Editing a nanobody against an EthD domain-containing protein

The target is an EthD domain-containing protein from leotiomyceta: MPSQYLLEVNSRPQPSSGVDDKLWIKWYTEEHLPDLVNSHTSTRAAFYQESHDFAGAPKDRHPRSFLALYQTDFEEPLKSKNYLEKVRSSSSMWPAQKPTSEIGDFDGRNYRLIQEYDPNKIGDSAPPYLLTVEMEPTPENEEDFDRWYREEHLDLLSRLPGYRRSLRYVLGPKMPITEGDPSRYLTIHEVDDVHAFDGKEAEAANATAWTAKHIGEAKVFIPRMWRKITELGF

The starting binder is a nanobody, numbered sequentially rather than by an antibody scheme: EVQLVESGGGLVQPGGSLTLSCAASGFTKPIAFMAWYRQAPGKKRELVANIKSEKHRHYMKSVKGRFTISRDNAKNSVYLQMNSLRAEDTAVYYCAAGARGNIFLVWGQGTLVTVSS

The two are predicted to dock like this:
Amino acid sequence: MPSQYLLEVNSRPQPSSGVDDKLWIKWYTEEHLPDLVNSHTSTRAAFYQESHDFAGAPKDRHPRSFLALYQTDFEEPLKSKNYLEKVRSSSSMWPAQKPTSEIGDFDGRNYRLIQEYDPNKIGDSAPPYLLTVEMEPTPENEEDFDRWYREEHLDLLSRLPGYRRSLRYVLGPKMPITEGDPSRYLTIHEVDDVHAFDGKEAEAANATAWTAKHIGEAKVFIPRMWRKITELGF
Amino acid sequence: EVQLVESGGGLVQPGGSLTLSCAASGFTKPIAFMAWYRQAPGKKRELVANIKSEKHRHYMKSVKGRFTISRDNAKNSVYLQMNSLRAEDTAVYYCAAGARGNIFLVWGQGTLVTVSS
Repeated sequence: MPSQYLLEVNSRPQPSSGVDDKLWIKWYTEEHLPDLVNSHTSTRAAFYQESHDFAGAPKDRHPRSFLALYQTDFEEPLKSKNYLEKVRSSSSMWPAQKPTSEIGDFDGRNYRLIQEYDPNKIGDSAPPYLLTVEMEPTPENEEDFDRWYREEHLDLLSRLPGYRRSLRYVLGPKMPITEGDPSRYLTIHEVDDVHAFDGKEAEAANATAWTAKHIGEAKVFIPRMWRKITELGF
Repeated sequence: EVQLVESGGGLVQPGGSLTLSCAASGFTKPIAFMAWYRQAPGKKRELVANIKSEKHRHYMKSVKGRFTISRDNAKNSVYLQMNSLRAEDTAVYYCAAGARGNIFLVWGQGTLVTVSS
């Protein structure tokens, strides 16, 4: 069973920090993910890097190319005693042990689970790949947007070769590291292969009139593909 | 190579007009819709207008009645006629196209529109 809440953190090392992607990955793997899980701030965590190694990949690059996903029992895990007392705020891995807040460029978001769709009973696992889809429907479309996911879209996506499961979330309380006003909805599609969306099953799911309505009319629509770097607690 | 190339951005006075153009090339699948998005500094990129056909157009609330999206299928081009421009319309405007069945939109490089009061 997935946890009731998700902490989603988009990140990169600050360009001016002198920390490159290799060190960022090492720090997340050896220190930061373990701090979150071993403190019981998070139950299960996985760390991803954005992938463009698939057909039709967009040319633009979002500057924060890393994604940490923390399943948690806390609605606001970064306010918890567990986090505040046990998660390190600096590291010996970078010069002068500067605070993590100066080294990293973070965009963190709290989410609440509104649907688990697991028709194959895969259960909780860190998938090798996932697609995140941020969407902001218009108020007029919001009820129909929920029906579209529940009645058509997830069923069609479940037919993808290598499909695992989907998790749908609604945005929770804003935190100081939340950039701007995030989209209200996040969907995560867990798959076995970076090419899961290259074939005819994805084409069919995404070509329906109902899907074309919601993709075309959403105020915000941001799909991003991710490759797993590491996981803990699964 | 799939490309979208925007043009027509610039500096304009409040109340003025601009026409943005975007030409698509290199698509191997039919283009299901074309759209304009915009992004002001520090803001997320947001849909301005979307066109599937002459009868299926969608506009963000703040531009409805002032902006008109149109499409020339023979030229694989989309246009945005912007009238009665306001300071809050200042942004980089991006052309986007959705190929049939593909959730990953194709994006242009962006064109800056500045409405100076």

All structures and binding outcomes here are computed predictions, untested by experiment.

1. Is Arg100His, in the binder's CDR3, favourable or unfavourable for predicted binding? Neither; it looks neutral, and the starting design remains the parent sequence. Arginine forms a salt bridge with target Glu203 and rests against target Ala207, both in a helix. Histidine gives up the bridge but keeps the alanine contact, which suggests that this charge pair adds little.

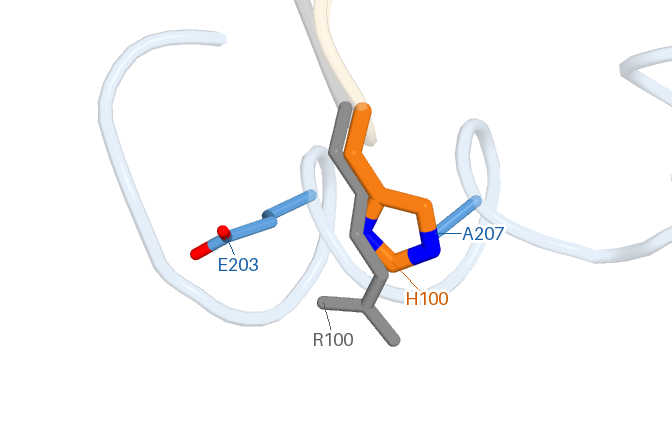
Arg100His beside target Glu203 and Ala207, with the old side chain in gray, the new one in orange and target residues in blue. These views use one predicted model apiece and draw its polar contacts as dashes; some don't hold up in repeat predictions, and the text doesn't count them.

2. Is the CDR3 variant Asn102Leu better, worse or the same as the parent sequence? It is predicted to bind worse and is dropped. Asparagine grazes target Gly56 and Asn206, while leucine grazes only Asn206. Next door, binder Ile103 trades packing against target Asn206 for target Phe197. A greasy side chain may gain little where so little of it meets the target.

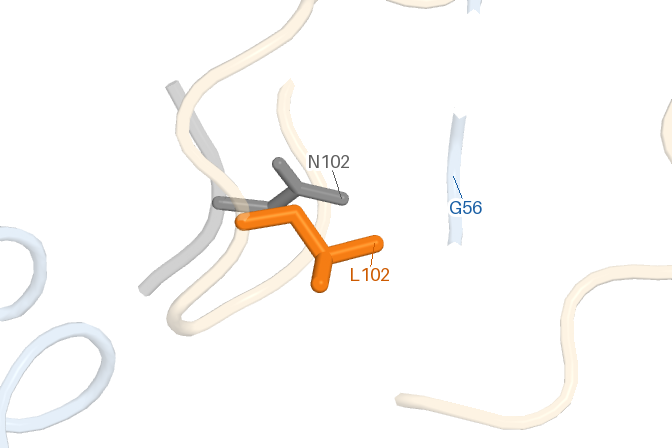
Asn102Leu, shown with target Gly56.

3. Does Asn102Glu outperform the parent sequence? Yes, it is predicted to bind better, and the edit is carried forward. Glutamate keeps only the faint contact with target Asn206, and binder Ile103 loosens from target Leu131 and Asn206. The position may prefer a polar or acidic group to leucine, but the contacts do not explain the improvement.

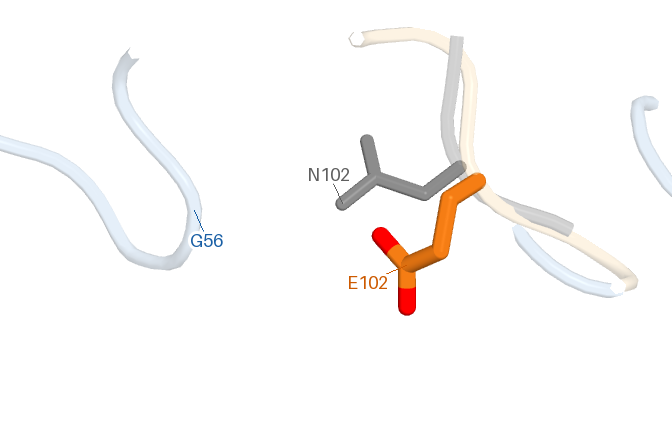
Asn102Glu, shown with target Gly56.

4. Would Asn50Thr, in CDR2, be a gain or a loss for binding? A predicted gain, so it joins Asn102Glu in the parent sequence. Both residues lie against target Gly216 and hydrogen-bond to its backbone, while binder Lys52 loses its packing with target Ala212. Branched threonine may hold the same bond with less flexibility, though no new contact accounts for the gain.

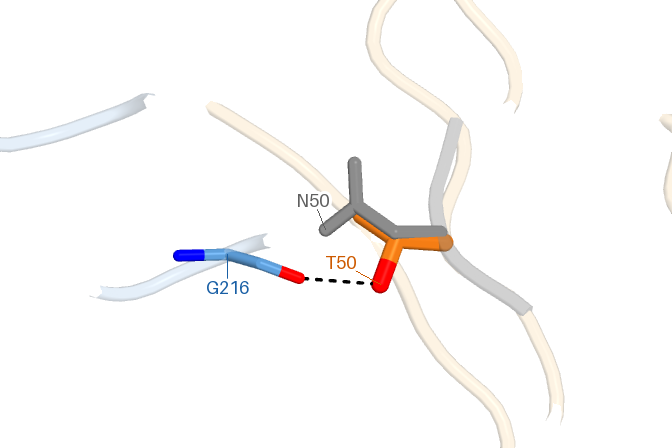
Asn50Thr beside target Gly216.

5. What happens to affinity when Ile103His is introduced into CDR3? Predicted affinity falls sharply, and the parent sequence stands. Isoleucine sits in light contact with target Leu131, Asn206, Phe221 and Pro223. With histidine, no reliable binding arrangement emerges. A polar ring plausibly suits this mostly hydrophobic patch poorly.

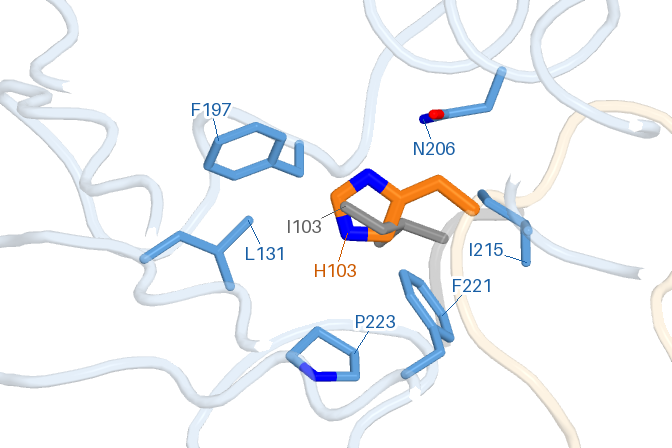
Ile103His laid onto the parent's pose, among target Leu131, Phe197, Asn206, Ile215, Phe221 and Pro223.

6. With Ile103Pro, does the binder become less sticky toward the target? Yes, far less in the prediction, so isoleucine stays. Proline still brushes target Asn206, Phe221 and Pro223, and reaches Phe197 in place of Leu131. These small differences hardly explain so large a loss. Proline restricts the backbone and removes its amide hydrogen, so the cost may lie in the shape of CDR3.

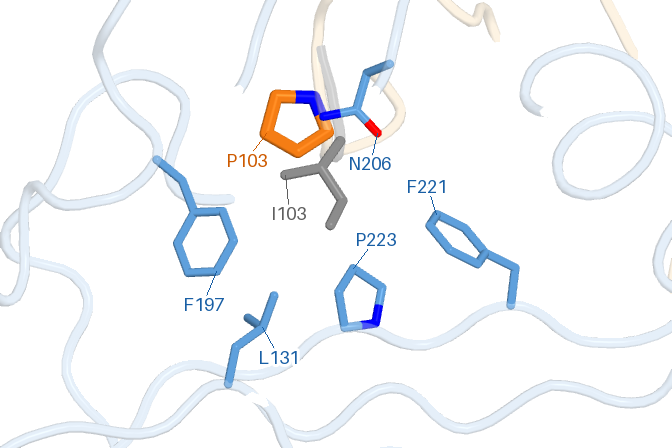
Ile103Pro among target Leu131, Phe197, Asn206, Phe221 and Pro223.

7. Is Phe33Arg, in CDR1, favourable or unfavourable? It is strongly unfavourable for modelled binding and is discarded. Phenylalanine lies against target Ile215 and Gly216, whereas arginine only skims Gly216. Binder Thr50 and Leu105 also lose their packing with target Gly216 and Phe221, respectively. Binder Ile103 settles against target Asn206 and Phe221, but this apparently cannot make up for losing the ring's broad nonpolar face.

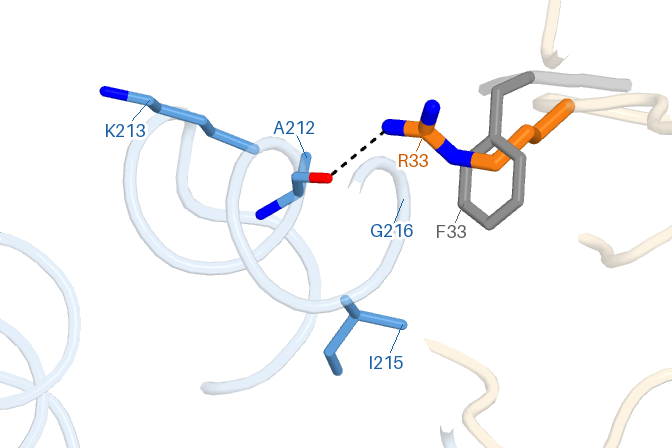
Phe33Arg with target Ala212, Lys213, Ile215 and Gly216.

8. Does the CDR3 variant Gly101Arg bind better, worse or the same as the parent sequence? Far worse, by prediction, and glycine is kept. Glycine lightly touches the target's helical Ala202, Glu203, Asn206 and Ala207. Arginine presses against Glu203 without forming a salt bridge. The loop probably needs glycine's small size or backbone freedom to lie along this helix.

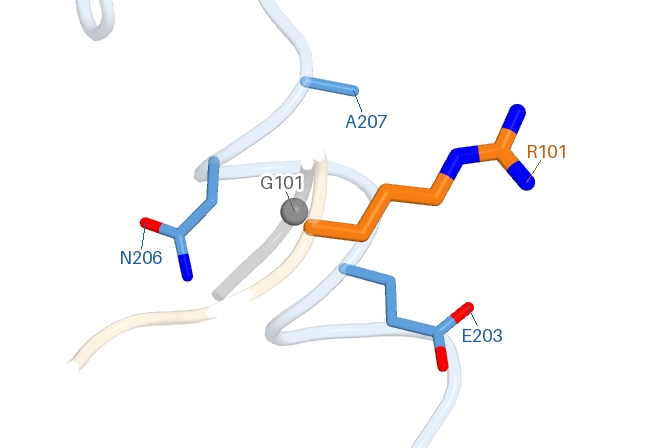
Gly101Arg beside target Glu203, Asn206 and Ala207.

9. Is it fair to say that Phe104Asp, in CDR3, outperforms the parent sequence? No, it is predicted to underperform by a wide margin and is set aside. Phenylalanine nestles against target Phe54, Pro58, Leu131 and Pro223, while the aspartate variant cannot be placed on the target with confidence. A short, charged side chain would likely leave this hydrophobic site unfilled and pay a price for shedding water.

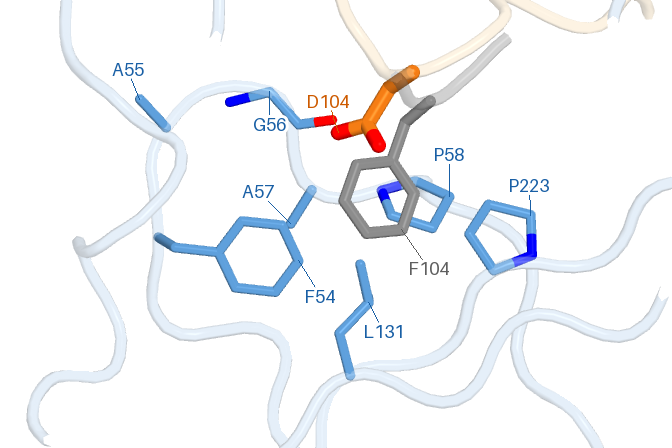
Phe104Asp laid onto the parent's pose, with target residues including Phe54, Pro58, Leu131 and Pro223.

10. Would His58Ala, in CDR2, be a gain or a loss? A large loss in computed binding, so histidine remains. Histidine leans on target Glu217, but alanine only grazes target Ala209. The binder shifts on the target, and its Phe104 loses packing with target Leu131. The histidine may therefore help set the orientation on which CDR3 contacts depend.

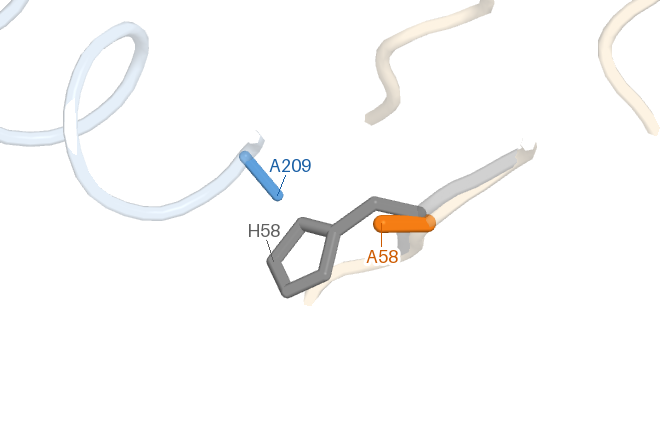
His58Ala near target Ala209, with the old binder laid onto the new pose.

11. What does Phe33Ile do to affinity? Expected affinity drops steeply, and the edit is not kept. Isoleucine merely brushes target Gly216, where the ring covers both Ile215 and Gly216. Packing also disappears between binder Leu47, Arg100 and Leu105 and target Ala218, Ala207 and Phe221, respectively. Together with round 7, this suggests that the ring's size and shape matter, and that being hydrophobic is not enough.

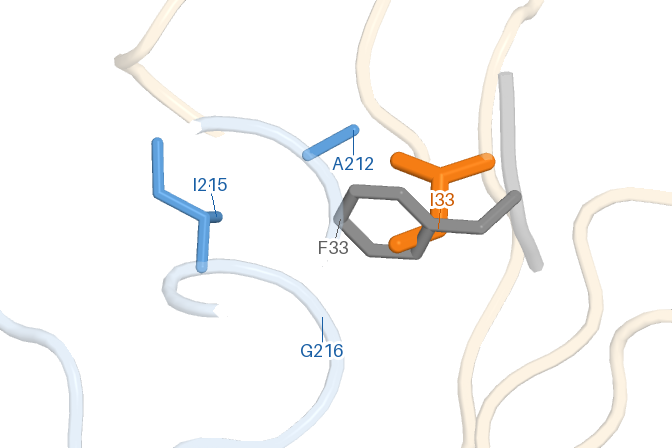
Phe33Ile with target Ala212, Ile215 and Gly216.

12. Does Arg100Val make the binder less sticky? Yes, it is modelled as less sticky, and arginine stays. In the current parent sequence, arginine rests on target Ala207 with no salt bridge, and valine does likewise. Elsewhere, binder Lys61 gains a salt bridge with target Glu140, while binder Leu47 loses packing with target Ala218. The local contact does not explain the loss, though a short, branched side chain may suit this loop less well.

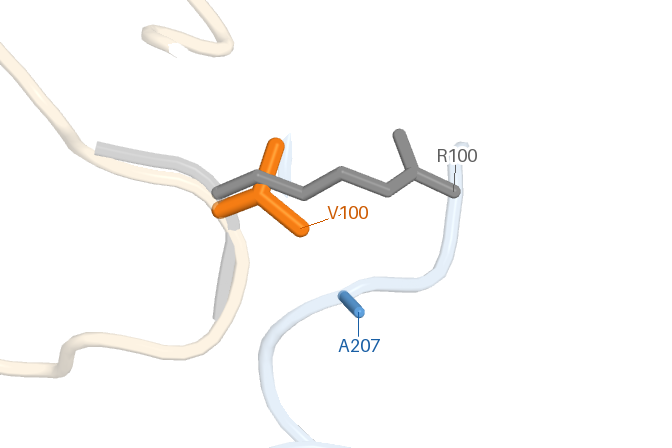
Arg100Val beside target Ala207.

13. Is Arg100Lys favourable or unfavourable for binding? Neither; the prediction is about level, and the parent sequence is unchanged. Lysine lies against target Ala207 just as arginine does. Since histidine is also tolerated in round 1, while valine costs something, reach or the lack of branching near the backbone may matter more here than a full positive charge.

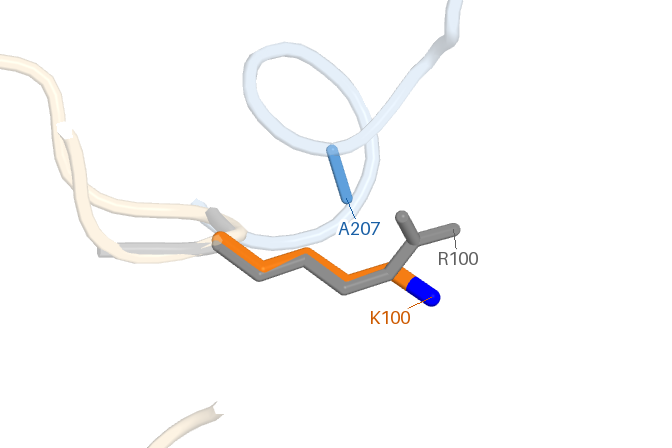
Arg100Lys beside target Ala207.

14. Is Gly101Thr better, worse or the same as the parent sequence? Its predicted binding is much worse, so it is rejected. Glycine's light contacts with target Ala202, Glu203, Asn206 and Ala207 give way to a complex too uncertain to interpret. Even a modest polar side chain may crowd the helix or strain the binder's loop.

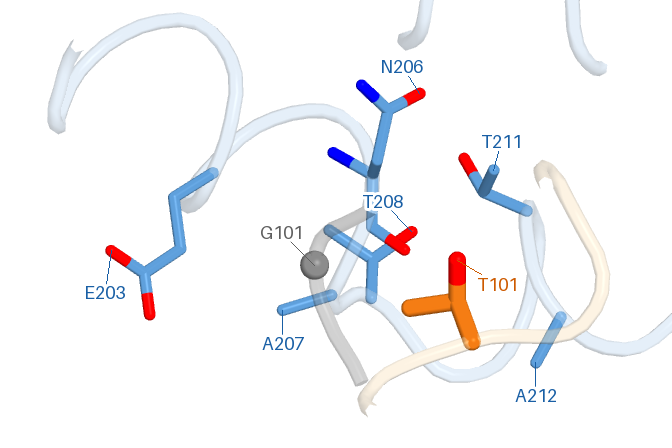
Gly101Thr laid onto the parent's pose, with target residues including Glu203, Asn206, Ala207 and Thr208.

15. Does Gly101Ile outperform the parent sequence? No, its computed binding falls far short, and glycine stays again. Where glycine skims the target helix, isoleucine yields no dependable pose. Charged, polar and hydrophobic replacements all fare badly, which points to limited space or backbone geometry as the likely constraint.

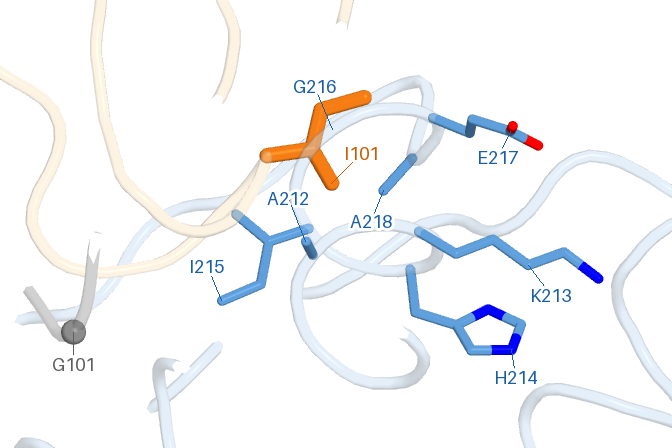
Gly101Ile laid onto the parent's pose, with target residues Ala212 through Ala218.

16. Would Lys29Phe, in CDR1, be a gain or a loss for binding? A large predicted loss, and lysine is retained. Lysine forms a salt bridge with target Glu203, which phenylalanine cannot make, and the variant finds no convincing placement. This charge pair may matter more than the one given up in round 1, although the bulky ring could also be disruptive in itself.

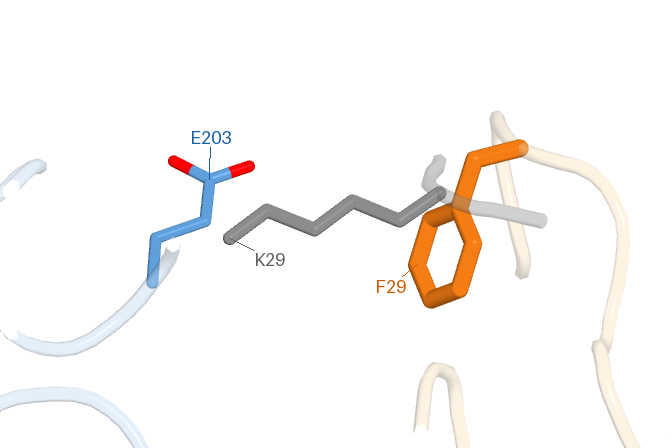
Lys29Phe laid onto the parent's pose, with target Glu203.

17. What happens to affinity with Ile103Lys? Modelled affinity falls a long way, and the parent sequence is kept. Isoleucine's slight contacts with target Leu131, Asn206, Phe221 and Pro223 give way to an uncertain pose. Charge probably suits these largely nonpolar surroundings poorly. Alongside histidine and proline, lysine shows that a position with only light contacts can still be very sensitive.

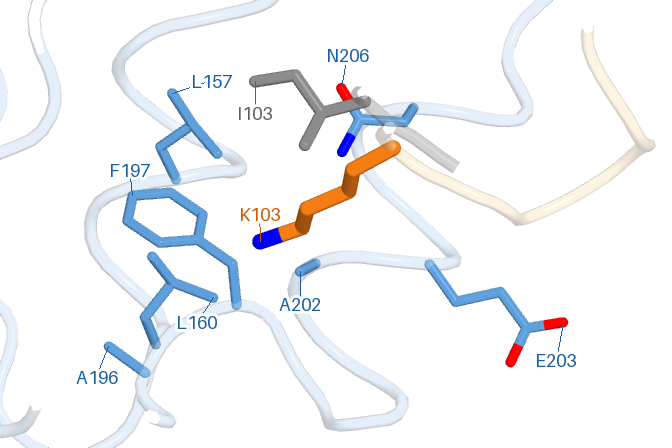
Ile103Lys laid onto the parent's pose, with target residues including Phe197, Ala202, Glu203 and Asn206.

The best design overall is Asn50Thr + Asn102Glu, which has a confidently modelled interface and is predicted to bind better than the start: EVQLVESGGGLVQPGGSLTLSCAASGFTKPIAFMAWYRQAPGKKRELVATIKSEKHRHYMKSVKGRFTISRDNAKNSVYLQMNSLRAEDTAVYYCAAGARGEIFLVWGQGTLVTVSS

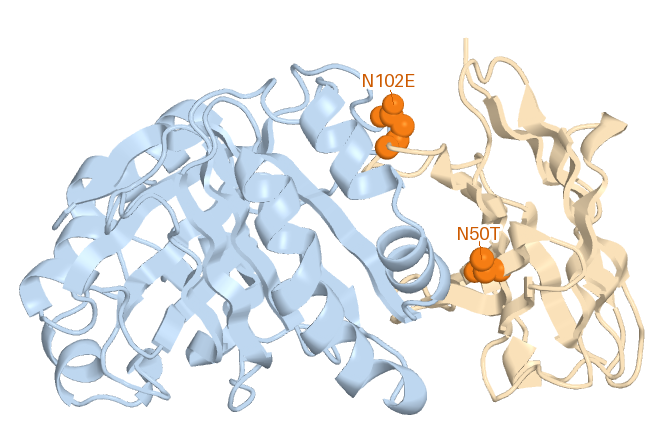
The whole final complex, with the target in pale blue, the binder in pale orange and the Asn50Thr + Asn102Glu side chains as orange spheres.

The predictions favour a binder with aromatic rings on the target's nonpolar surfaces: Phe33 against target Ile215 and Gly216, and Phe104 among target Phe54, Pro58, Leu131 and Pro223. They also favour keeping the binder's tiny Gly101, aliphatic Ile103, His58 against target Glu217, and positively charged Lys29 opposite target Glu203. Threonine is preferred at binder position 50 and glutamate at 102, though the contacts leave both reasons open. Position 100 is more forgiving, with histidine and lysine each about matching arginine.

Other modelled contacts are never edited, so their importance is untested. Binder Glu1 and Arg45 form salt bridges with target Lys59 and Asp60, respectively. Binder Leu47 lies along target Glu217 to Lys219, sharing a backbone hydrogen bond with Lys219, and binder Leu105 rests on target Phe221.

The predictions argue against adding a side chain at binder position 101, putting polar or charged groups at 103 or 104, or placing proline at 103. They likewise disfavour removing the rings at 33 and 58, exchanging the charge at 29 for phenylalanine, and using valine at 100 or leucine at 102.